The target is translation initiation factor SUI1 from Piroplasmida.

Target sequence: MPLEFDITGVTDPFSHSGGSEKGRNNCSSNFVHIRNQQRNGRKSVTTVQGLQDTLDLKKVVRALKKEFSCNGTVISHPEYGPIIQLQGDKRHDVVNFLERENLCSSDQIRLHGA

Starting antibody Fv, with heavy (HC) and light (LC) chains each numbered sequentially: VH: QVQLQESGPGLVKPSETLSLTCTVSGFTSSNLYVHWVRQAPGKGLEWLGVIDLNGNAHYNTPFTSRLTISVDTSKNQFSLKLSSVTAADTAVYYCARLDTVYGSHWGQGTLVTVSS VL: EIVLTQSPDFQSVTPKEKVTITCRASQSVGLALHWYQQKPDQSPKLLIKHASLLMSGIPSRFSGSGSGTDFTLTINSLEAEDAATYYCQQSWDPLRTFGQGTKLEIK

Computed backbone of the complex, before any changes:
Amino acid sequence: MPLEFDITGVTDPFSHSGGSEKGRNNCSSNFVHIRNQQRNGRKSVTTVQGLQDTLDLKKVVRALKKEFSCNGTVISHPEYGPIIQLQGDKRHDVVNFLERENLCSSDQIRLHGA
Amino acid sequence: QVQLQESGPGLVKPSETLSLTCTVSGFTSSNLYVHWVRQAPGKGLEWLGVIDLNGNAHYNTPFTSRLTISVDTSKNQFSLKLSSVTAADTAVYYCARLDTVYGSHWGQGTLVTVSS
Amino acid sequence: EIVLTQSPDFQSVTPKEKVTITCRASQSVGLALHWYQQKPDQSPKLLIKHASLLMSGIPSRFSGSGSGTDFTLTINSLEAEDAATYYCQQSWDPLRTFGQGTKLEIK
């Protein structure tokens, strides 16, 4: 679903203005999205999007690269901000790392499939 | 390690408010989410809602008008209030931490019976 | 709301046989599908997280597979202690849902 078509929220009942009532907010939770994207050939990359701005993502990438013995970097996306990229399909490895190191809650994670 | 324990009255009269407390210990992080789940006798699991430490909650759709989940961080307590109860609300009520690295953690459950 | 439909609702099974339980989601949940076991008078126990990640301490006869809308829990050689009710649960949506449950009994 492209961003410009289906996430306006204007016709969506989930955009209710119940924000004045504590405990009824069904607006926006920041999700951490973990995806695997096929590159050309047999290689793929794992992307991690949405980690808190307060985290030192270069330090996080360094730890991930060491633990998974893979290449990795942080890229800048114009709309989504910094995104971690890792060589290969590391989706489950990343989930376990983020939960173990308490870098986000399991409740925030959107682990994408194929 | 997180531990959860439910408490509250076991008997509630129809049309009144069911009120439960979940006391949580052993958490070390601001990333705690507490879920409420119930199970009517002989039936399946029904997710009610979730709340974080900032008080942000999400509710199962049928319960949005009757259910309030709240948190008191000074007491490490999470509360559930379900208004206008009927016999259909008779169930074992759980508070739980779902989908964790060390497995999910559920309270022991507390039976609430709605009866005159 | 994401509805999870399990099949079968009930199965009576001979020990040592292979058991397959399916869970179908009304819309894609990616890999955010988890399996629980519940024995009588006990709280549910997480067996498998994120479709296929076996939790520590769970016997290797349990496995999970699937992605998107179709998921399977498999018990390769049923033991008597596996008699229980099994639930799938999705965490894709902040509004969590459980499947209706599959009760396994031993013949």

All structures and binding effects described here are predicted by computation rather than measured.

## LC Leu31Ile

LC Leu31, in CDR-L1, rests against target Leu111 and Gly113 and shares a backbone-to-backbone hydrogen bond with Leu111. The affinity prediction for Leu31Ile is a steep decline from the starting design, which remains the running best. The mutant cannot be placed reliably on the target, so there are no contacts to explain the loss. Isoleucine's particular shape may fit poorly beside that backbone pairing.

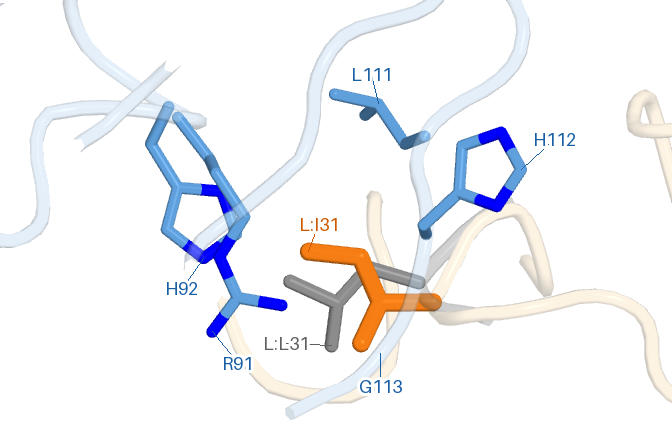
LC Leu31Ile near target Leu111, His112 and Gly113, with the old side chain gray, the new one orange and target residues blue. In every panel, a dashed line is a polar contact in that particular model; the text goes by what most predictions agree on, which may be fewer bonds.

## LC Ala32Asn

Next door, LC Ala32 only grazes target Leu111. Ala32Asn probably leaves the binder holding the target more tightly, according to the prediction, and it becomes the running best. The pose shifts, and Asn32 lies against target Arg110 and Leu111, hydrogen bonding to the latter's backbone. The amide seems to reach a main-chain partner that a methyl group cannot use.

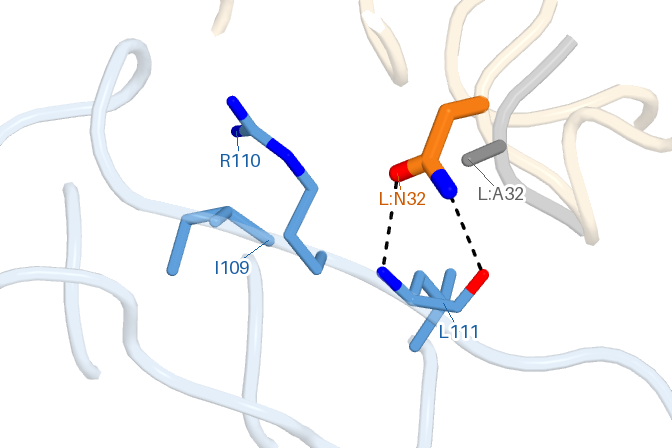
LC Ala32Asn beside target Ile109, Arg110 and Leu111.

## HC Thr100Arg

HC Thr100, in CDR-H3, makes marginal contact with target Glu99 and Ser106. Binding-wise, the Thr100Arg mutant is predicted to be essentially unchanged, so Thr stays. Arg100 merely brushes Ser106 and forms no salt bridge with Glu99. The binder shifts and picks up contacts with target Asn102 and Asn26 elsewhere, apparently without net benefit.

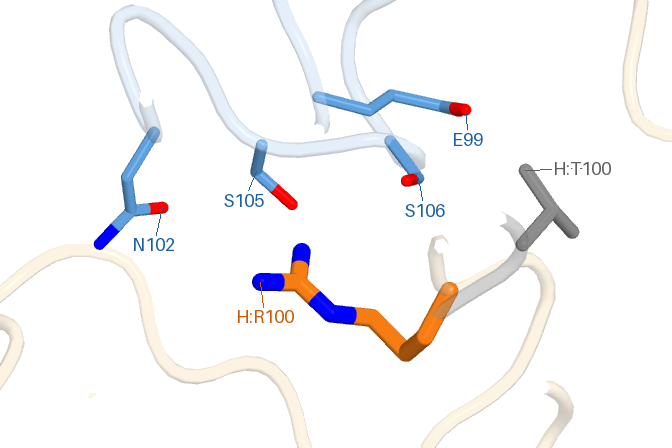
HC Thr100Arg with target Glu99, Asn102, Ser105 and Ser106.

## LC Trp92Gln

LC Trp92, in CDR-L3, lies against target Arg110 and His112, and its backbone hydrogen bonds to Arg110. Checked in silico, Trp92Gln looks like a downgrade and is dropped. In the shifted pose, Gln92 keeps the backbone bond and LC Ser91 adds its own to Arg110, but the packing is gone. The broad indole surface is probably what matters.

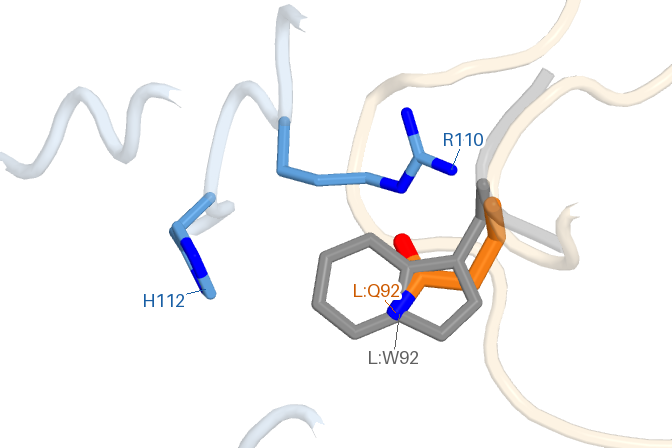
LC Trp92Gln beside target Arg110 and His112.

## HC His35Thr

HC His35, in CDR-H1, hydrogen bonds to target Asp107. If His35Thr is made, binding is expected to be poorer, so His stays. Thr35 has no stable contact with the target, presumably being too short to reach the carboxylate. The binder also moves, gaining some contacts elsewhere while HC Asn31 lets go of target Ser105.

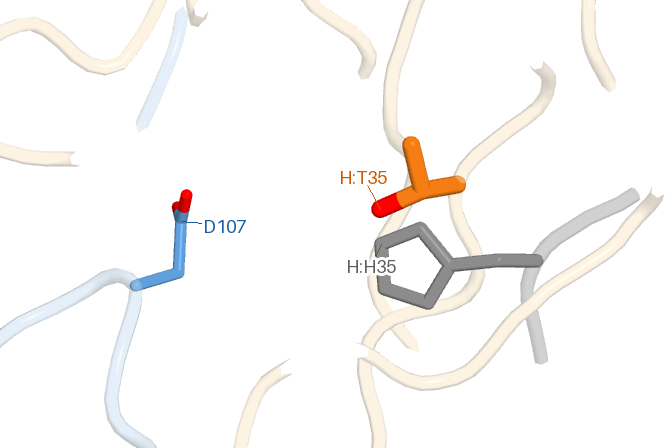
HC His35Thr with target Asp107.

## HC Asp99Thr

HC Asp99, in CDR-H3, only skims target Glu99 and Ser106. The affinity prediction for Asp99Thr is an improvement over the running best, and the swap is carried forward. The Thr99 backbone hydrogen bonds to Ser106, and LC Arg96 gains a bond to the backbone of target Asp107. Removing a negative charge near target Glu99 may let the loop settle closer.

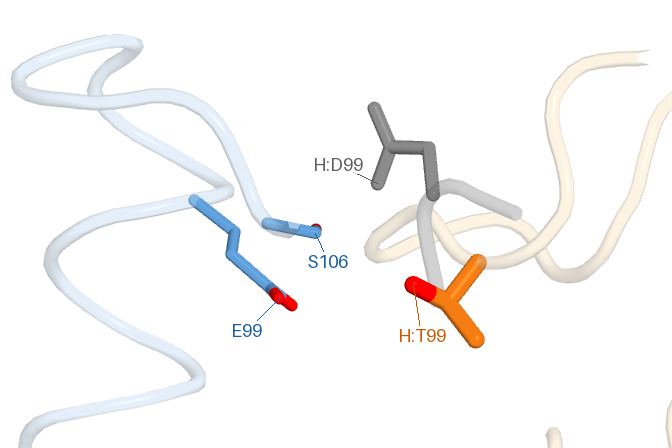
HC Asp99Thr near target Glu99 and Ser106.

## HC Tyr33Phe

HC Tyr33, in CDR-H1, sits against target Ser105, Asp107 and Gln108. Tyr33Phe is predicted to leave the binder holding on about as tightly, and it is not kept. Phe33 covers the same residues, which suggests that the ring does the work and the hydroxyl adds little.

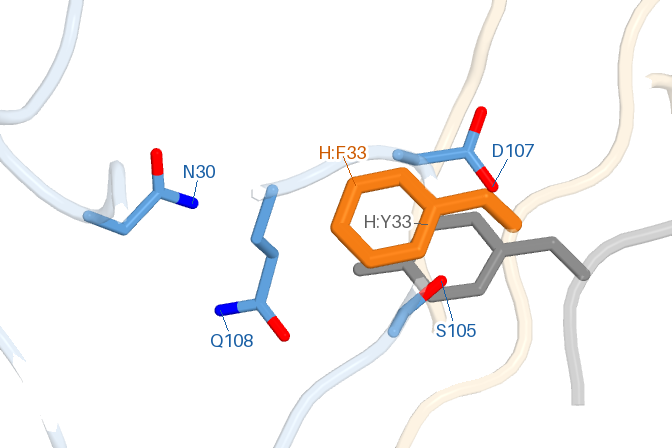
HC Tyr33Phe with target Ser105, Asp107 and Gln108.

## HC Thr100Asp

In the running best, HC Thr100 still just grazes target Glu99 and Ser106. In terms of computed binding, the Thr100Asp mutant is about unchanged, and Thr remains. Asp100 makes the same faint contacts. Since either charge is tolerated, this side chain probably contributes little to the interface.

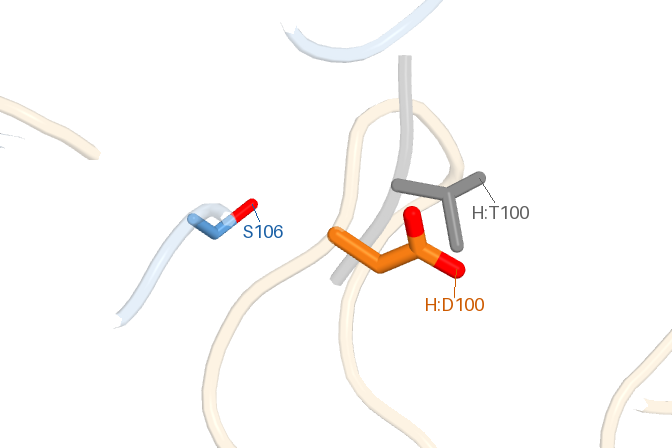
HC Thr100Asp near target Ser106.

## LC His50Trp

LC His50, in CDR-L2, touches target Leu111 and hydrogen bonds through its backbone to target His92. Checked in silico, His50Trp looks like an upgrade, giving a new running best. Trp50 keeps those contacts, spreads across target Val95, Ser106 and Ile109, and hydrogen bonds to target Glu99. The larger ring likely fills a mostly hydrophobic patch well enough to outweigh losses elsewhere, including the bond from LC Lys49 to target Asn96.

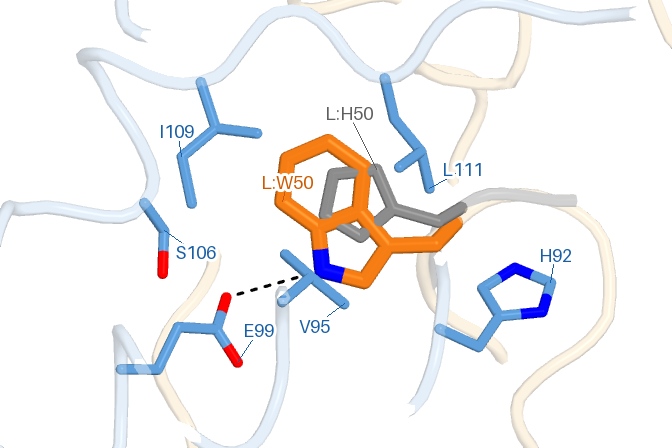
LC His50Trp among target His92, Val95, Glu99, Ser106, Ile109 and Leu111.

## LC Leu53Asp

LC Leu53, also in CDR-L2, leans on His92 in a target helix. With Leu53Asp, the modelled binder grips the target far worse, so Leu stays. Asp53 finds no lasting contact, HC Thr99 loses target Ser106, and HC Asn31 loses its bond to target Asn102. A short, charged side chain is probably a poor substitute for nonpolar packing here.

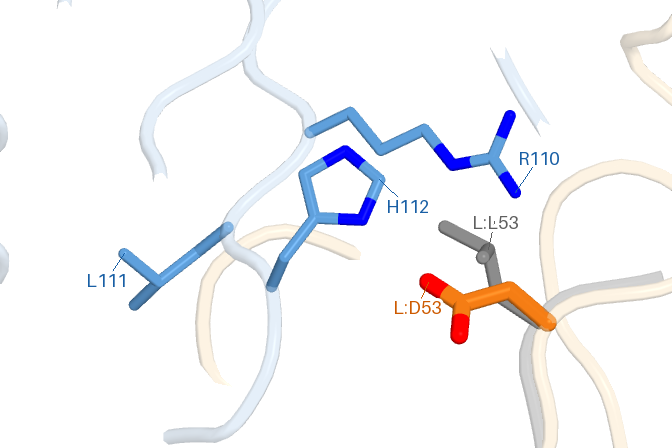
LC Leu53Asp with target Arg110, Leu111 and His112, the old binder overlaid on the new pose.

## HC Asn31Arg

HC Asn31, in CDR-H1, touches target Ser105 and hydrogen bonds to the backbone of target Asn102. If Asn31Arg is made, binding is expected to be comparable, so the running best stands. Arg31 keeps that bond, adds one to target Gln52, and lies along target Asn102, Leu103 and Cys104. The cost of ordering a long, flexible side chain may cancel these gains.

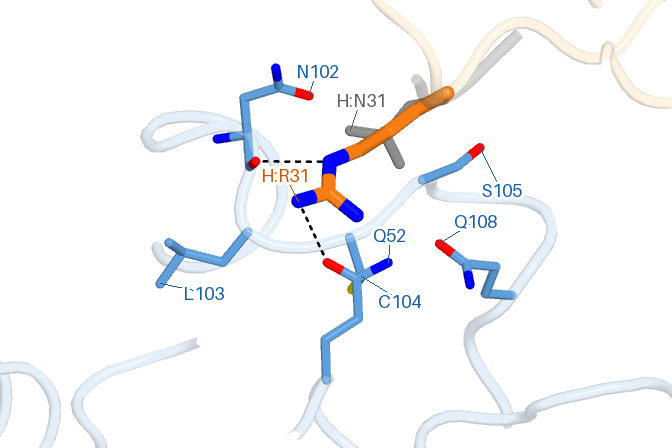
HC Asn31Arg with target Gln52 and Asn102 through Ser105, the old binder overlaid on the new pose.

## LC Gly30Gln

LC Gly30, in CDR-L1, scarcely reaches target Leu111 and Gly113. Predicted affinity for Gly30Gln shows no real departure from the running best, and Gly stays. Gln30 meets target His112 and hydrogen bonds to the Gly113 backbone. Possibly offsetting this, LC Pro94 loses target Phe31, LC Trp50 loses target Ser106, and LC Arg96 comes close to the like-charged target Arg110.

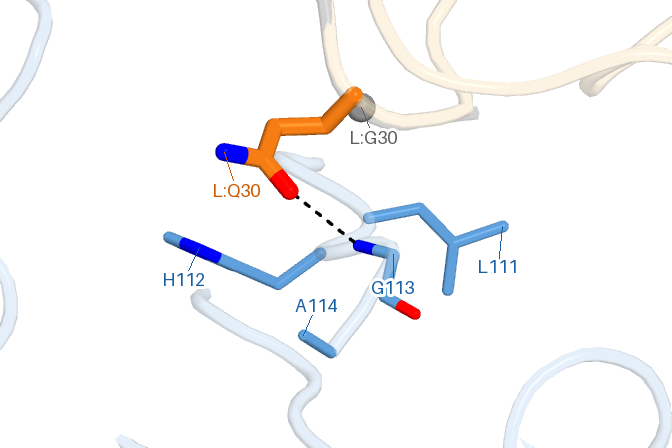
LC Gly30Gln with target Leu111 through Ala114, the old binder overlaid on the new pose.

## LC Leu53Glu

This swap replaces LC Leu53, which rests on target His92, with a longer acid than Asp. Leu53Glu is predicted to leave the binder holding far less tightly, and it is discarded. Glu53 makes no stable contact, the pose shifts, and the losses include the salt bridge from LC Lys49 to target Glu99. Extra reach does not help, which points to lost hydrophobic packing, the negative charge, or both.

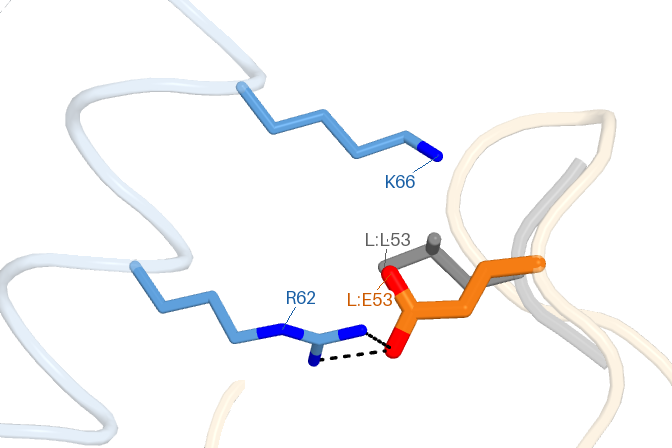
LC Leu53Glu with target Arg62 and Lys66, the old binder overlaid on the new pose.

## LC Leu31Thr

LC Leu31 now contacts target Leu111 and His112 and retains its backbone pairing with Leu111. Binding-wise, the Leu31Thr mutant is computed to be about the same and is not adopted. Thr31 keeps the pairing and trades the packing for another hydrogen bond to the Leu111 backbone, which may compensate. Thr is beta-branched like Ile, so branching alone seems not to explain the Ile result, although that swap was made in a different background.

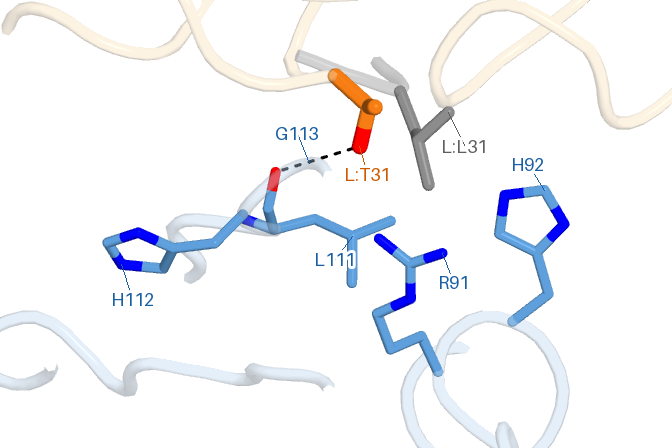
LC Leu31Thr near target Leu111, His112 and Gly113.

## HC Tyr33Trp

This swap enlarges the ring of HC Tyr33, which covers target Ser105, Asp107 and Gln108. Checked in silico, Tyr33Trp looks like a wash, so Tyr stays. Trp33 touches the same residues, while HC Asn56 gains a bond to target Asn26 and LC Trp50 loses target Ser106. Each aromatic ring tried here seems to serve about equally well.

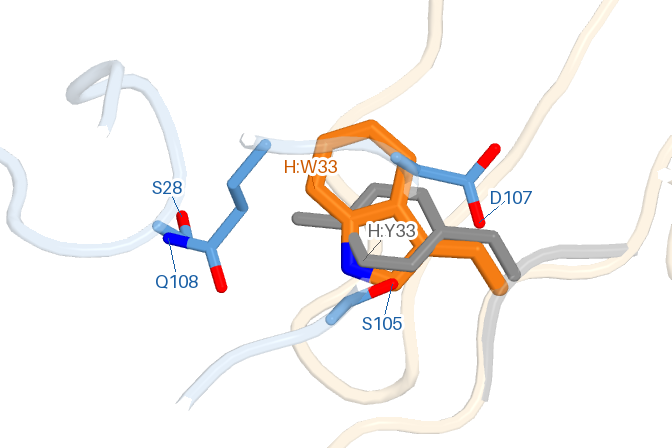
HC Tyr33Trp with target Ser105, Asp107 and Gln108.

## What the predictions favor

The overall best design combines LC Ala32Asn/His50Trp with HC Asp99Thr. It is predicted to bind far better than the start, and its interface is modelled with confidence.

Final sequence: VH: QVQLQESGPGLVKPSETLSLTCTVSGFTSSNLYVHWVRQAPGKGLEWLGVIDLNGNAHYNTPFTSRLTISVDTSKNQFSLKLSSVTAADTAVYYCARLTTVYGSHWGQGTLVTVSS VL: EIVLTQSPDFQSVTPKEKVTITCRASQSVGLNLHWYQQKPDQSPKLLIKWASLLMSGIPSRFSGSGSGTDFTLTINSLEAEDAATYYCQQSWDPLRTFGQGTKLEIK

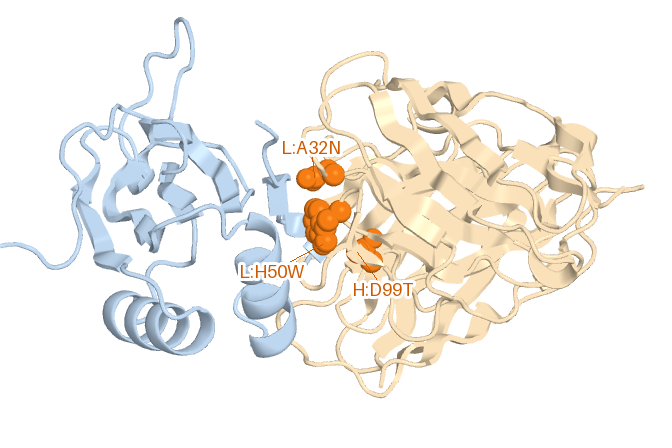
The whole final complex, with the target pale blue, the binder pale orange and side chains that differ from the start as orange spheres.

Along the target strand from Ile109 to Leu111, the predictions favor hydrogen bonds to the main chain, supplied by LC Asn32 and the backbone of LC residue 31. Around these they favor bulky, hydrophobic side chains: LC Trp50 over target Val95, Ile109 and Leu111, LC Trp92 against target Arg110 and His112, and LC Leu53 on target His92.

The target's acids pair with donors and positive charges, Asp107 with HC His35 and LC Arg96, and Glu99 with LC Lys49 and Trp50. Nearby, neutral Thr is preferred to Asp at HC 99, and Tyr, Phe or Trp suits HC 33. The swaps tried at HC 31, HC 100 and LC 30 bring no predicted gain, even where they add contacts.

The predictions argue against acids at LC 53, Ile at LC 31, and smaller replacements that give up the ring packing of LC Trp92 or the hydrogen bond of HC His35.